The problem at this site is one of mixed chemistry. The target, the dinitrogenase iron-molybdenum cofactor biosynthesis domain-containing protein from a Spirochaetota bacterium, offers a greasy strip on one helix with an acidic residue at its edge. Nearby lies a second patch where a lysine and two asparagines surround a valine. A binder must cover the grease, answer the acid and avoid crowding the lysine with more positive charge. The structures and the outcomes described here are all computed by a prediction model, none is measured, and real binding may differ.

Target sequence: MNGVVNKKMKLAFCVKGNDFPLSLDDRFGRSDKFCIVESRTGERLKMVENTMKDLSGSAGVGVVQLLFEEGVEGIVAPHLGPTAEDARNKVNMKLWDQGDSKNVDDALYSWEEGNLKEITGDDKPQGMYRA

Starting binder, a 94-residue minibinder: SEAREELREKLRLLRRLFGDDEVVEEIERIIEAALEREEDSPLTDEDVTALRRAFFRYLVGRGRDEDEDEDEASDASYFLAQSMIEALEELAAA

Here is the predicted structure of the unmutated complex.
Amino acid sequence: MNGVVNKKMKLAFCVKGNDFPLSLDDRFGRSDKFCIVESRTGERLKMVENTMKDLSGSAGVGVVQLLFEEGVEGIVAPHLGPTAEDARNKVNMKLWDQGDSKNVDDALYSWEEGNLKEITGDDKPQGMYRA
Amino acid sequence: SEAREELREKLRLLRRLFGDDEVVEEIERIIEAALEREEDSPLTDEDVTALRRAFFRYLVGRGRDEDEDEDEASDASYFLAQSMIEALEELAAA
Repeated sequence: MNGVVNKKMKLAFCVKGNDFPLSLDDRFGRSDKFCIVESRTGERLKMVENTMKDLSGSAGVGVVQLLFEEGVEGIVAPHLGPTAEDARNKVNMKLWDQGDSKNVDDALYSWEEGNLKEITGDDKPQGMYRA
Repeated sequence: SEAREELREKLRLLRRLFGDDEVVEEIERIIEAALEREEDSPLTDEDVTALRRAFFRYLVGRGRDEDEDEDEASDASYFLAQSMIEALEELAAA
């Protein structure tokens, strides 16, 4: 394992559409919806509608709250804005950069292999990142 | 039960360490309501969600307005919150 503690971790992915494999959304606060997965088994636990995506502000903080209320412990996502990052850090929610992954299955595989970059409080968000 | 006693002890610790914050009072109310449920009326996922919602407000709201010297108190708050959530989840699963 890539250093991820081998305990049950609910991971959330930003997703869009209804096709399989589920496509990743390249937005966080404006994501279409979220797919929650159990990290040890790959089981898809829940699809969560993004009720925050039409907010005029603070959509990202609202998403962090929504996912935290669902028990999500980590997110595989695109860039988070600064206020969403602040909220995420305060609830110790982990974040991995989804990178070039196109769908949940590919992102989860990359996550399991340790190939996604974990974003910590010391690093610049992926918005500073060049693919 | 063991999980119930664990919740009582952790709630007592939360109050002692972090005082009479209105959000702490809300957490106390949620936990006490959960502890008073009848055995034939088990805890649900909604009870856990309500606790998580209260802790989100506590963790995000408090950390924003507290002095920077309270970083270690914030860490203690997070770990205590996590342990209480886990205990409640065990009760809801039982």

On the target, Val61, Val64, Gln65, Phe68 and Glu69 form the first patch, with Gly71 just beyond; Ala87, Asn89, Lys90, Val91 and Asn92 form the second. The binder meets them mainly with its third helix. There Arg52 lies over Phe68, Glu69 and Gly71, Arg53 forms a salt bridge with Glu69, Phe56 covers Val64, Gln65, Phe68 and Val91, Leu59 rests on Val91, and Val60 on Ala87. In the following loop, Arg64 sits close to the like-charged Lys90. On the fourth helix, Tyr78 contacts Val91 and Asn92. This starting binder is the first parent sequence.

The first mutant is Arg53Tyr/Leu59Asp. Both sites are on the third helix, where Arg53 pairs with the target's Glu69 and Leu59 covers its Val91. It seems that the Arg53Tyr/Leu59Asp variant binds the target far less strongly than the parent, by prediction, and the parent is kept. The model no longer places the binder with confidence, so there are no new contacts to read. One likely reason is that Asp59 sets a negative charge against a hydrophobic valine, though the pair is never separated.

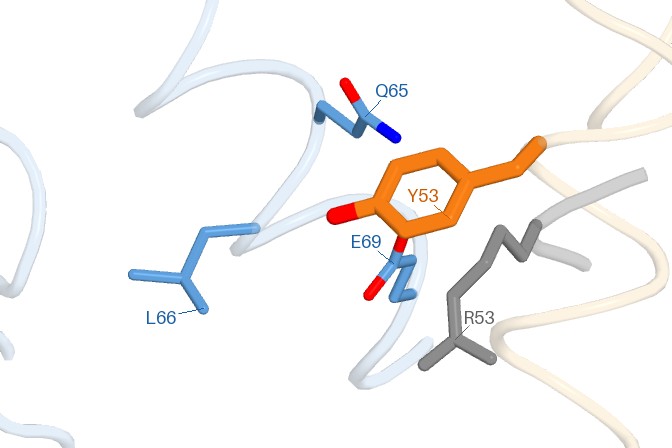
Arg53Tyr on the parent's pose, with the old side chain gray, the new one orange and the target's Gln65, Leu66 and Glu69 blue. In every panel, a dashed line is a polar contact in that particular model; only those that persist from model to model count as bonds in the text.

Next comes Gly63Pro/Ser74Leu. Gly63 is in the loop and Ser74 on the fourth helix, and neither has a steady contact with the target. With Gly63Pro/Ser74Leu installed, the binder is predicted to prove superior, and it becomes the parent sequence. Leu74 now rests against the target's Lys90, while Pro63 still touches nothing steadily. The longer side chain at 74 may help by reaching the target where serine could not, but Pro63 could also contribute.

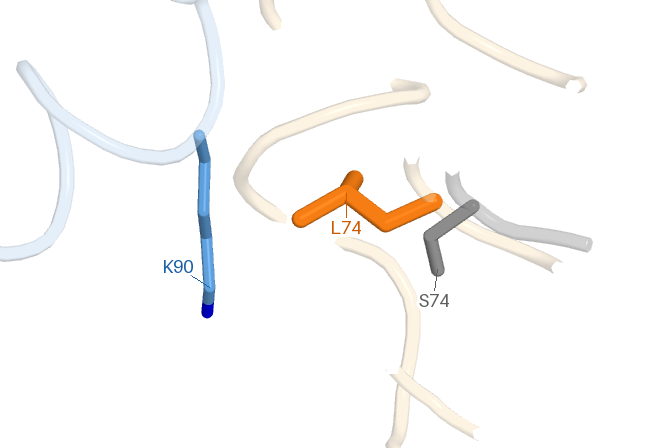
Ser74Leu beside the target's Lys90.

The third mutant, Thr49Ile/Arg52Ala/Arg53Leu/Leu59Arg, alters four positions on the third helix. Thr49 only grazes Glu69. Arg52 lies over Phe68, Glu69 and Gly71, and its side chain hydrogen-bonds to the backbone of Phe68. Arg53 holds the salt bridge to Glu69, and Leu59 covers Val91. For the binder in complex with the target, this variant is predicted to be a strongly affinity-reducing change, and the parent stands. No trustworthy binding mode emerges. Removing both arginines probably leaves the acidic Glu69 without a positive partner, though four substitutions share the blame.

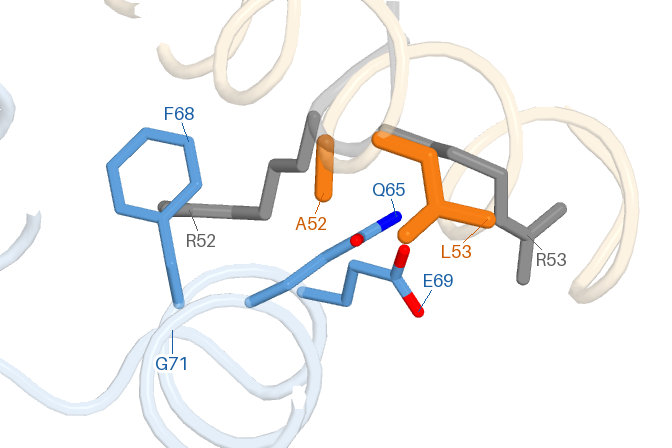
Arg52Ala and Arg53Leu on the parent's pose, near the target's Gln65, Phe68, Glu69 and Gly71.

In Arg52Glu/Arg53His/Phe56Lys, the same two arginines change again, together with Phe56, whose ring covers Val61, Val64, Gln65, Phe68 and Val91 of the target. So, Arg52Glu/Arg53His/Phe56Lys versus the parent: the variant is expected to bind much more weakly, and it is set aside. The model finds no dependable placement. A plausible reason is that Glu52 brings a negative charge up to the target's own Glu69, but the effect cannot be assigned to one substitution.

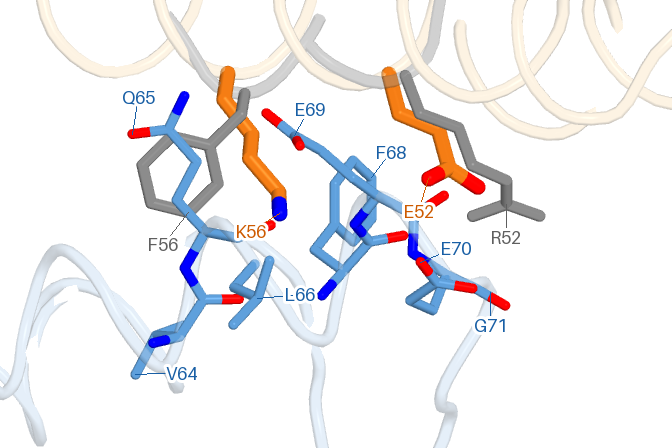
Phe56Lys and Arg52Glu on the parent's pose, near the target's Val64, Gln65, Leu66, Phe68, Glu69, Glu70 and Gly71.

The next mutant is Arg52Lys/Phe56Ile/Arg64Phe/Ile85Trp. Arg52 and Phe56 make the contacts already described, Arg64 in the loop brushes Lys90, and Ile85 on the fourth helix brushes Phe68. It seems from the prediction that this variant binds the target far less strongly than the parent, which is retained. The modelled complex is again uncertain. Isoleucine is smaller than phenylalanine and lacks its ring, so it may cover the greasy strip less well; the other three substitutions remain possible culprits.

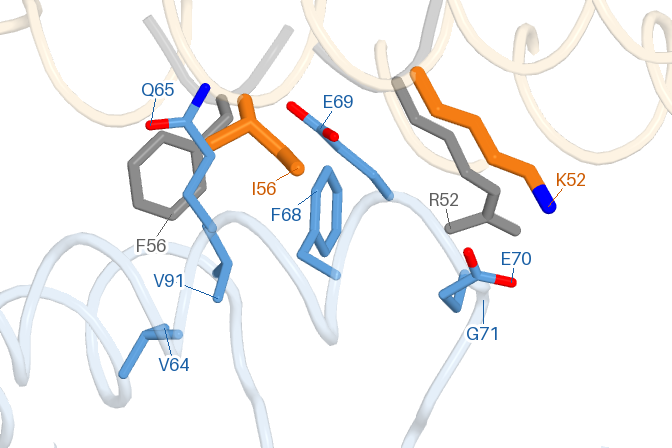
Phe56Ile and Arg52Lys on the parent's pose, near the target's Val64, Gln65, Phe68, Glu69, Glu70, Gly71 and Val91.

Arg53Lys/Leu59His/Arg64Lys/Leu74Ile is milder on paper, since two of its substitutions keep a positive charge. The parent's residues here are Arg53 on Glu69, Leu59 on Val91, Arg64 at the margin of Lys90, and Leu74 against Lys90. With these four installed, the binder is predicted to prove far inferior, and the parent is unchanged. Its position on the target cannot be modelled reliably. Histidine is more polar than leucine and probably suits Val91 less well, although no single substitution is isolated.

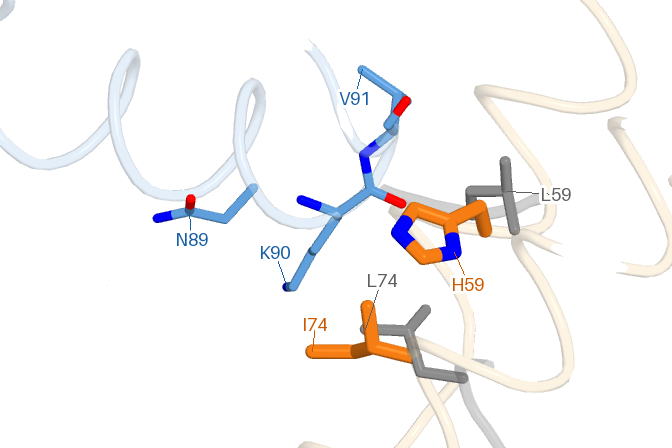
Leu74Ile and Leu59His on the parent's pose, near the target's Asn89, Lys90 and Val91.

Arg57His/Arg64Gly/Ser77Ala/Tyr78Gln spans the third helix, the loop and the fourth helix. Arg57 and Ser77 have no steady contact, Arg64 brushes Lys90, and Tyr78 rests on Val91 and Asn92. For the binder in complex with the target, this variant is predicted to be a strongly affinity-enhancing change, and it becomes the parent sequence. The Gln78 side chain hydrogen-bonds to the backbone of Asn89 and Lys90 and still lies against Asn92. His57 grazes Gln65, and the backbones of Val60 and Arg62 now hydrogen-bond to Lys90. The polar Gln78 may suit this polar edge better than tyrosine, but the four substitutions arrive together.

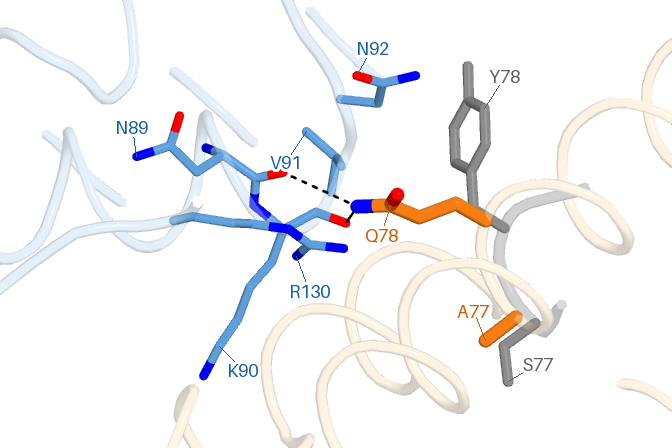
Tyr78Gln and Ser77Ala near the target's Asn89, Lys90, Val91, Asn92 and Arg130.

Tyr58Phe/Val60Met/Asp71Arg follows. Tyr58 on the third helix and Asp71 on the fourth have no steady contact, while Val60 lies on Ala87 and its backbone hydrogen-bonds to Lys90. So, Tyr58Phe/Val60Met/Asp71Arg versus the parent: the variant is predicted to bind tighter, and it is carried forward. Met60 keeps both interactions and also lies along Lys90. Its longer side chain plausibly accounts for that added contact, while Phe58 and Arg71 still make none.

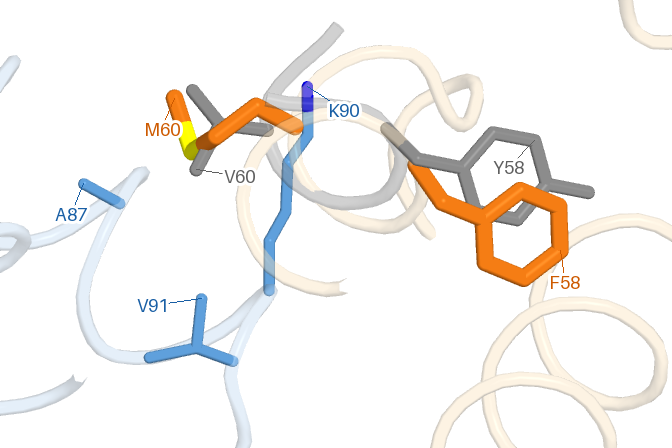
Val60Met and Tyr58Phe near the target's Ala87, Lys90 and Val91.

In Arg53His/His57Glu/Leu59Trp, all three sites are on the third helix: Arg53 pairs with Glu69, His57 grazes Gln65, and Leu59 covers Val91. It seems, on the model's evidence, that this variant binds the target far less strongly than the parent, so the parent stays. No firm binding mode is predicted. Histidine is often uncharged near neutral pH, which would make it a weaker partner for Glu69, but the other two changes may matter as much.

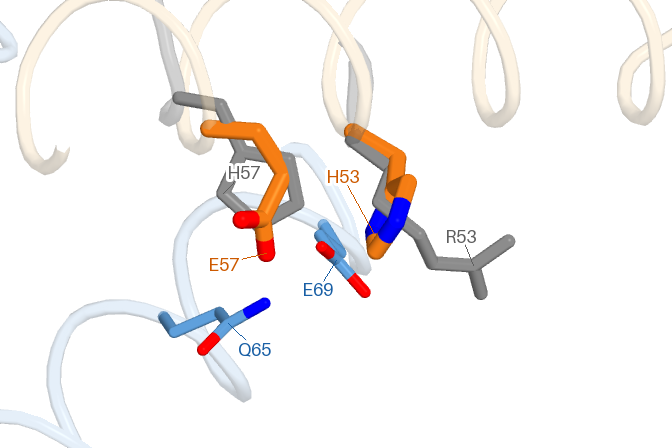
Arg53His and His57Glu near the target's Gln65 and Glu69.

Arg62His/Gln78Arg touches the Lys90 side only. Arg62, in the loop, uses its backbone to hydrogen-bond to Lys90; Gln78 uses its side chain to reach the backbone of Asn89 and Lys90, and lies against Asn92. With both installed, the binder is predicted to prove equivalent, and the parent is kept. Every one of these contacts persists. That is reasonable, since residue 62 works through its backbone and Arg78 is also a polar side chain able to hydrogen-bond.

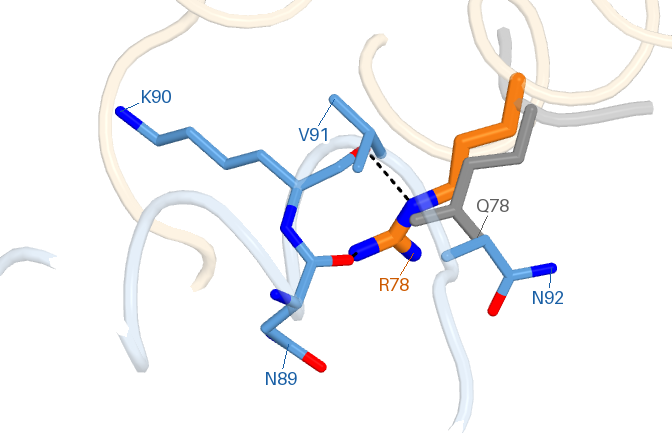
Gln78Arg near the target's Asn89, Lys90, Val91 and Asn92.

Arg53Gln/Phe56Ile/Met60Phe/Leu74Ile alters the salt bridge to Glu69, the ring over Val64, Gln65, Phe68 and Val91, the methionine on Ala87 and Lys90, and a leucine that now only grazes Lys90. For the binder in complex with the target, this variant is predicted to be a strongly affinity-reducing change; the parent remains. The binding mode becomes unclear. Neutral Gln53 cannot form the salt bridge, which may contribute, but the four effects are not separable.

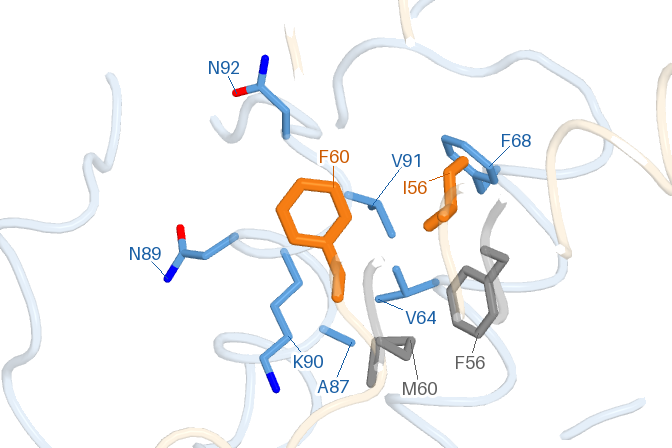
Phe56Ile and Met60Phe on the parent's pose, near the target's Val64, Phe68, Ala87, Asn89, Lys90, Val91 and Asn92.

Phe56Val/Gly64Met/Leu74Tyr changes Phe56 again, along with Gly64 and Leu74, both of which lightly meet Lys90. So, Phe56Val/Gly64Met/Leu74Tyr versus the parent: the variant is predicted to bind much more weakly, and it is not adopted. Here the contacts can be read. Val56 keeps Gln65 and Phe68 but loses Val64 and Val91. Met64 lies on Asn89 and Lys90, Tyr74 lies on Lys90 and hydrogen-bonds to its backbone, and Ile85 gains Phe68. The binder shifts, and Gln78 leaves Asn92. The smaller Val56 probably covers too little of the greasy strip for the new contacts to compensate.

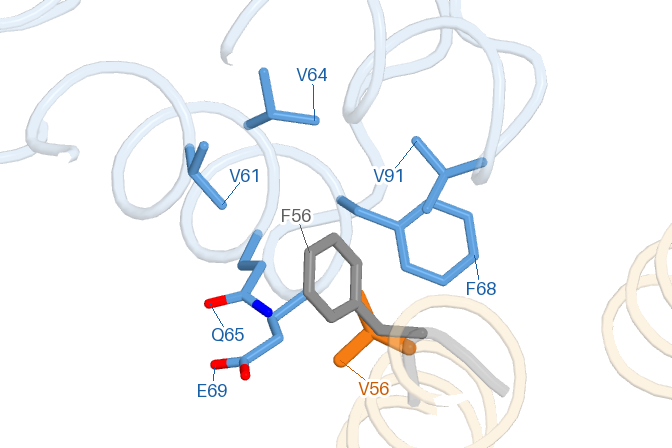
Phe56Val near the target's Val61, Val64, Gln65, Phe68, Glu69 and Val91.

Arg52Ile/His57Tyr/Leu59Asp/Met60Gln replaces four third-helix residues: Arg52 over Phe68, Glu69 and Gly71, His57 at the edge of Gln65, Leu59 on Val91, and Met60 on Ala87 and Lys90. It seems from the modelling that this variant binds the target far less strongly than the parent, which is retained. No reliable complex is found. Asp59 again sets a charge against Val91, a likely but unproven cause among four.

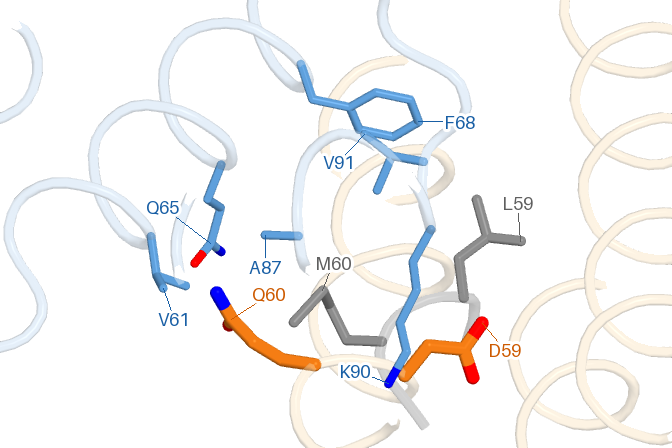
Met60Gln and Leu59Asp on the parent's pose, near the target's Val61, Gln65, Phe68, Ala87, Lys90 and Val91.

Arg53Tyr/Pro63Tyr/Gly64Trp combines the Glu69 partner with two loop residues that lightly meet Lys90. With these installed, the binder is predicted to prove far inferior, and the parent stands. The model cannot settle on a placement. Tyr53 lacks the positive charge that Glu69 would favor, though the two bulky loop rings may be equally to blame.

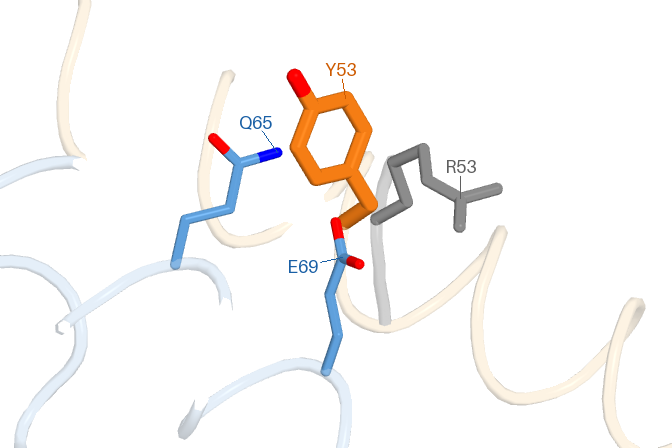
Arg53Tyr on the parent's pose, near the target's Gln65 and Glu69.

Phe55Leu/His57Tyr works at the margin of the third helix, where Phe55 grazes Phe68 and His57 grazes Gln65. For the binder in complex with the target, this variant is predicted to be an affinity-neutral change, and the parent is kept. Leu55 still grazes Phe68, while Tyr57 gains a hydrogen bond to Gln65. The contacts do not explain why that bond brings no predicted advantage.

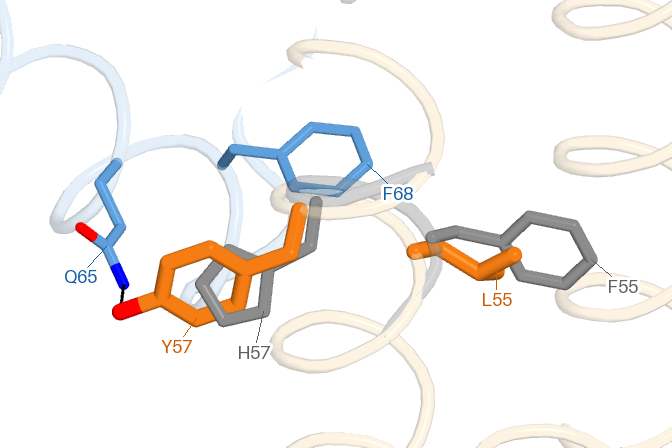
His57Tyr and Phe55Leu near the target's Gln65 and Phe68.

Arg52Gln/Arg53Lys/Pro63Gln revisits both arginines over the Glu69 region, plus the proline near Lys90. So, Arg52Gln/Arg53Lys/Pro63Gln versus the parent: the variant is predicted to bind much more weakly, and the parent is unchanged. Confidence in the complex is lost. Gln52 is shorter than arginine and uncharged, which may weaken its hold near Glu69, but Lys53 and Gln63 cannot be excluded.

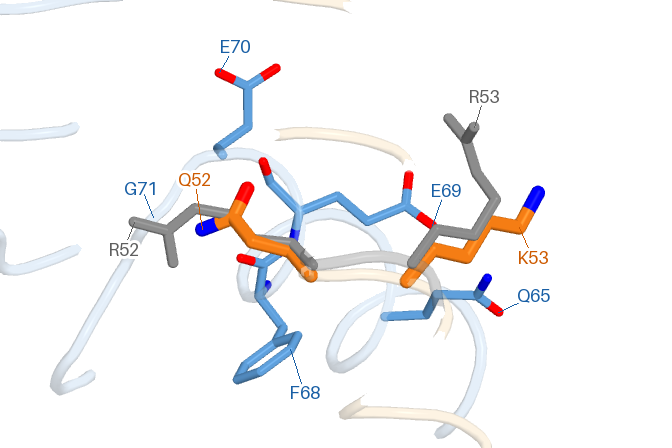
Arg52Gln and Arg53Lys on the parent's pose, near the target's Gln65, Phe68, Glu69, Glu70 and Gly71.

Met60Phe/Asp65Glu/Asp75Arg/Gln82Arg changes Met60, which lies on Ala87 and Lys90, and three residues without steady contacts: Asp65 in the loop, and Asp75 and Gln82 on the fourth helix. It seems, as predicted, that this variant binds the target about as strongly as the parent, which is kept. Phe60 trades its contact along Lys90 for one with Val61, retaining Ala87 and the backbone hydrogen bond. Glu65 hydrogen-bonds to Asn89, but Arg52 now lies near the like-charged Lys10 of the target. These gains and losses may roughly cancel.

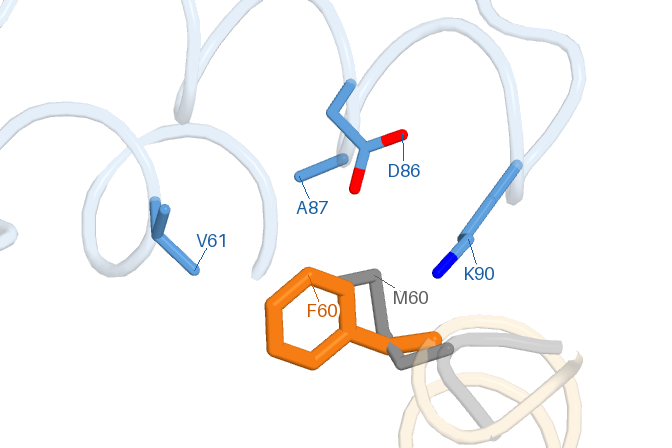
Met60Phe near the target's Val61, Asp86, Ala87 and Lys90.

The overall best is therefore the parent created by Tyr58Phe/Val60Met/Asp71Arg, predicted to bind far more strongly than the starting binder.

Final binder sequence: SEAREELREKLRLLRRLFGDDEVVEEIERIIEAALEREEDSPLTDEDVTALRRAFFHFLMGRPGDEDEDEREALDAAQFLAQSMIEALEELAAA

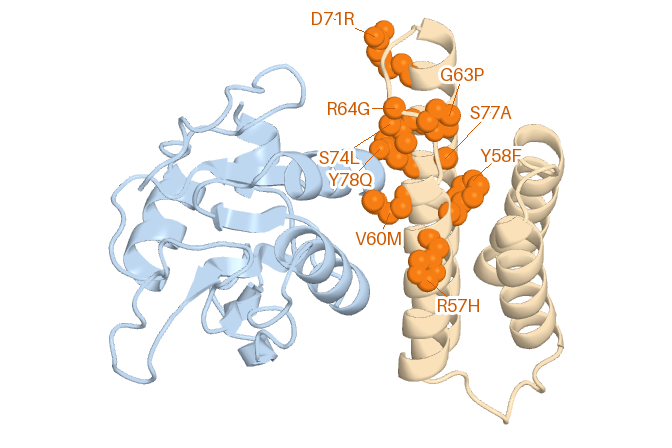
The whole final complex, with the target pale blue, the binder pale orange and the side chains that differ from the starting binder shown as orange spheres.

For this target, the predictions favor a third helix that keeps Arg52 and Arg53 near Glu69, Phe56 over the Val64, Phe68 and Val91 grease, and Leu59 on Val91. Every mutant that alters any of these four is predicted to be far worse, even when lysine replaces an arginine. Each also carries other substitutions, so the cost of any single change is unknown. Position 60 favors a sizeable hydrophobic side chain: methionine arrives with an improvement, and phenylalanine is tolerated in one mutant but not in another that also changes Arg53 and Phe56.

Around Lys90, the predictions favor a polar side chain at 78, where glutamine and arginine appear interchangeable, and a backbone at 60 and 62 free to hydrogen-bond. Gly64 and Leu74 belong to the best sequence, but their separate contributions are untested. The things to avoid, with the same caution, are acids at 52 or 59, a small or charged replacement for Phe56, and the loss of positive charge opposite Glu69.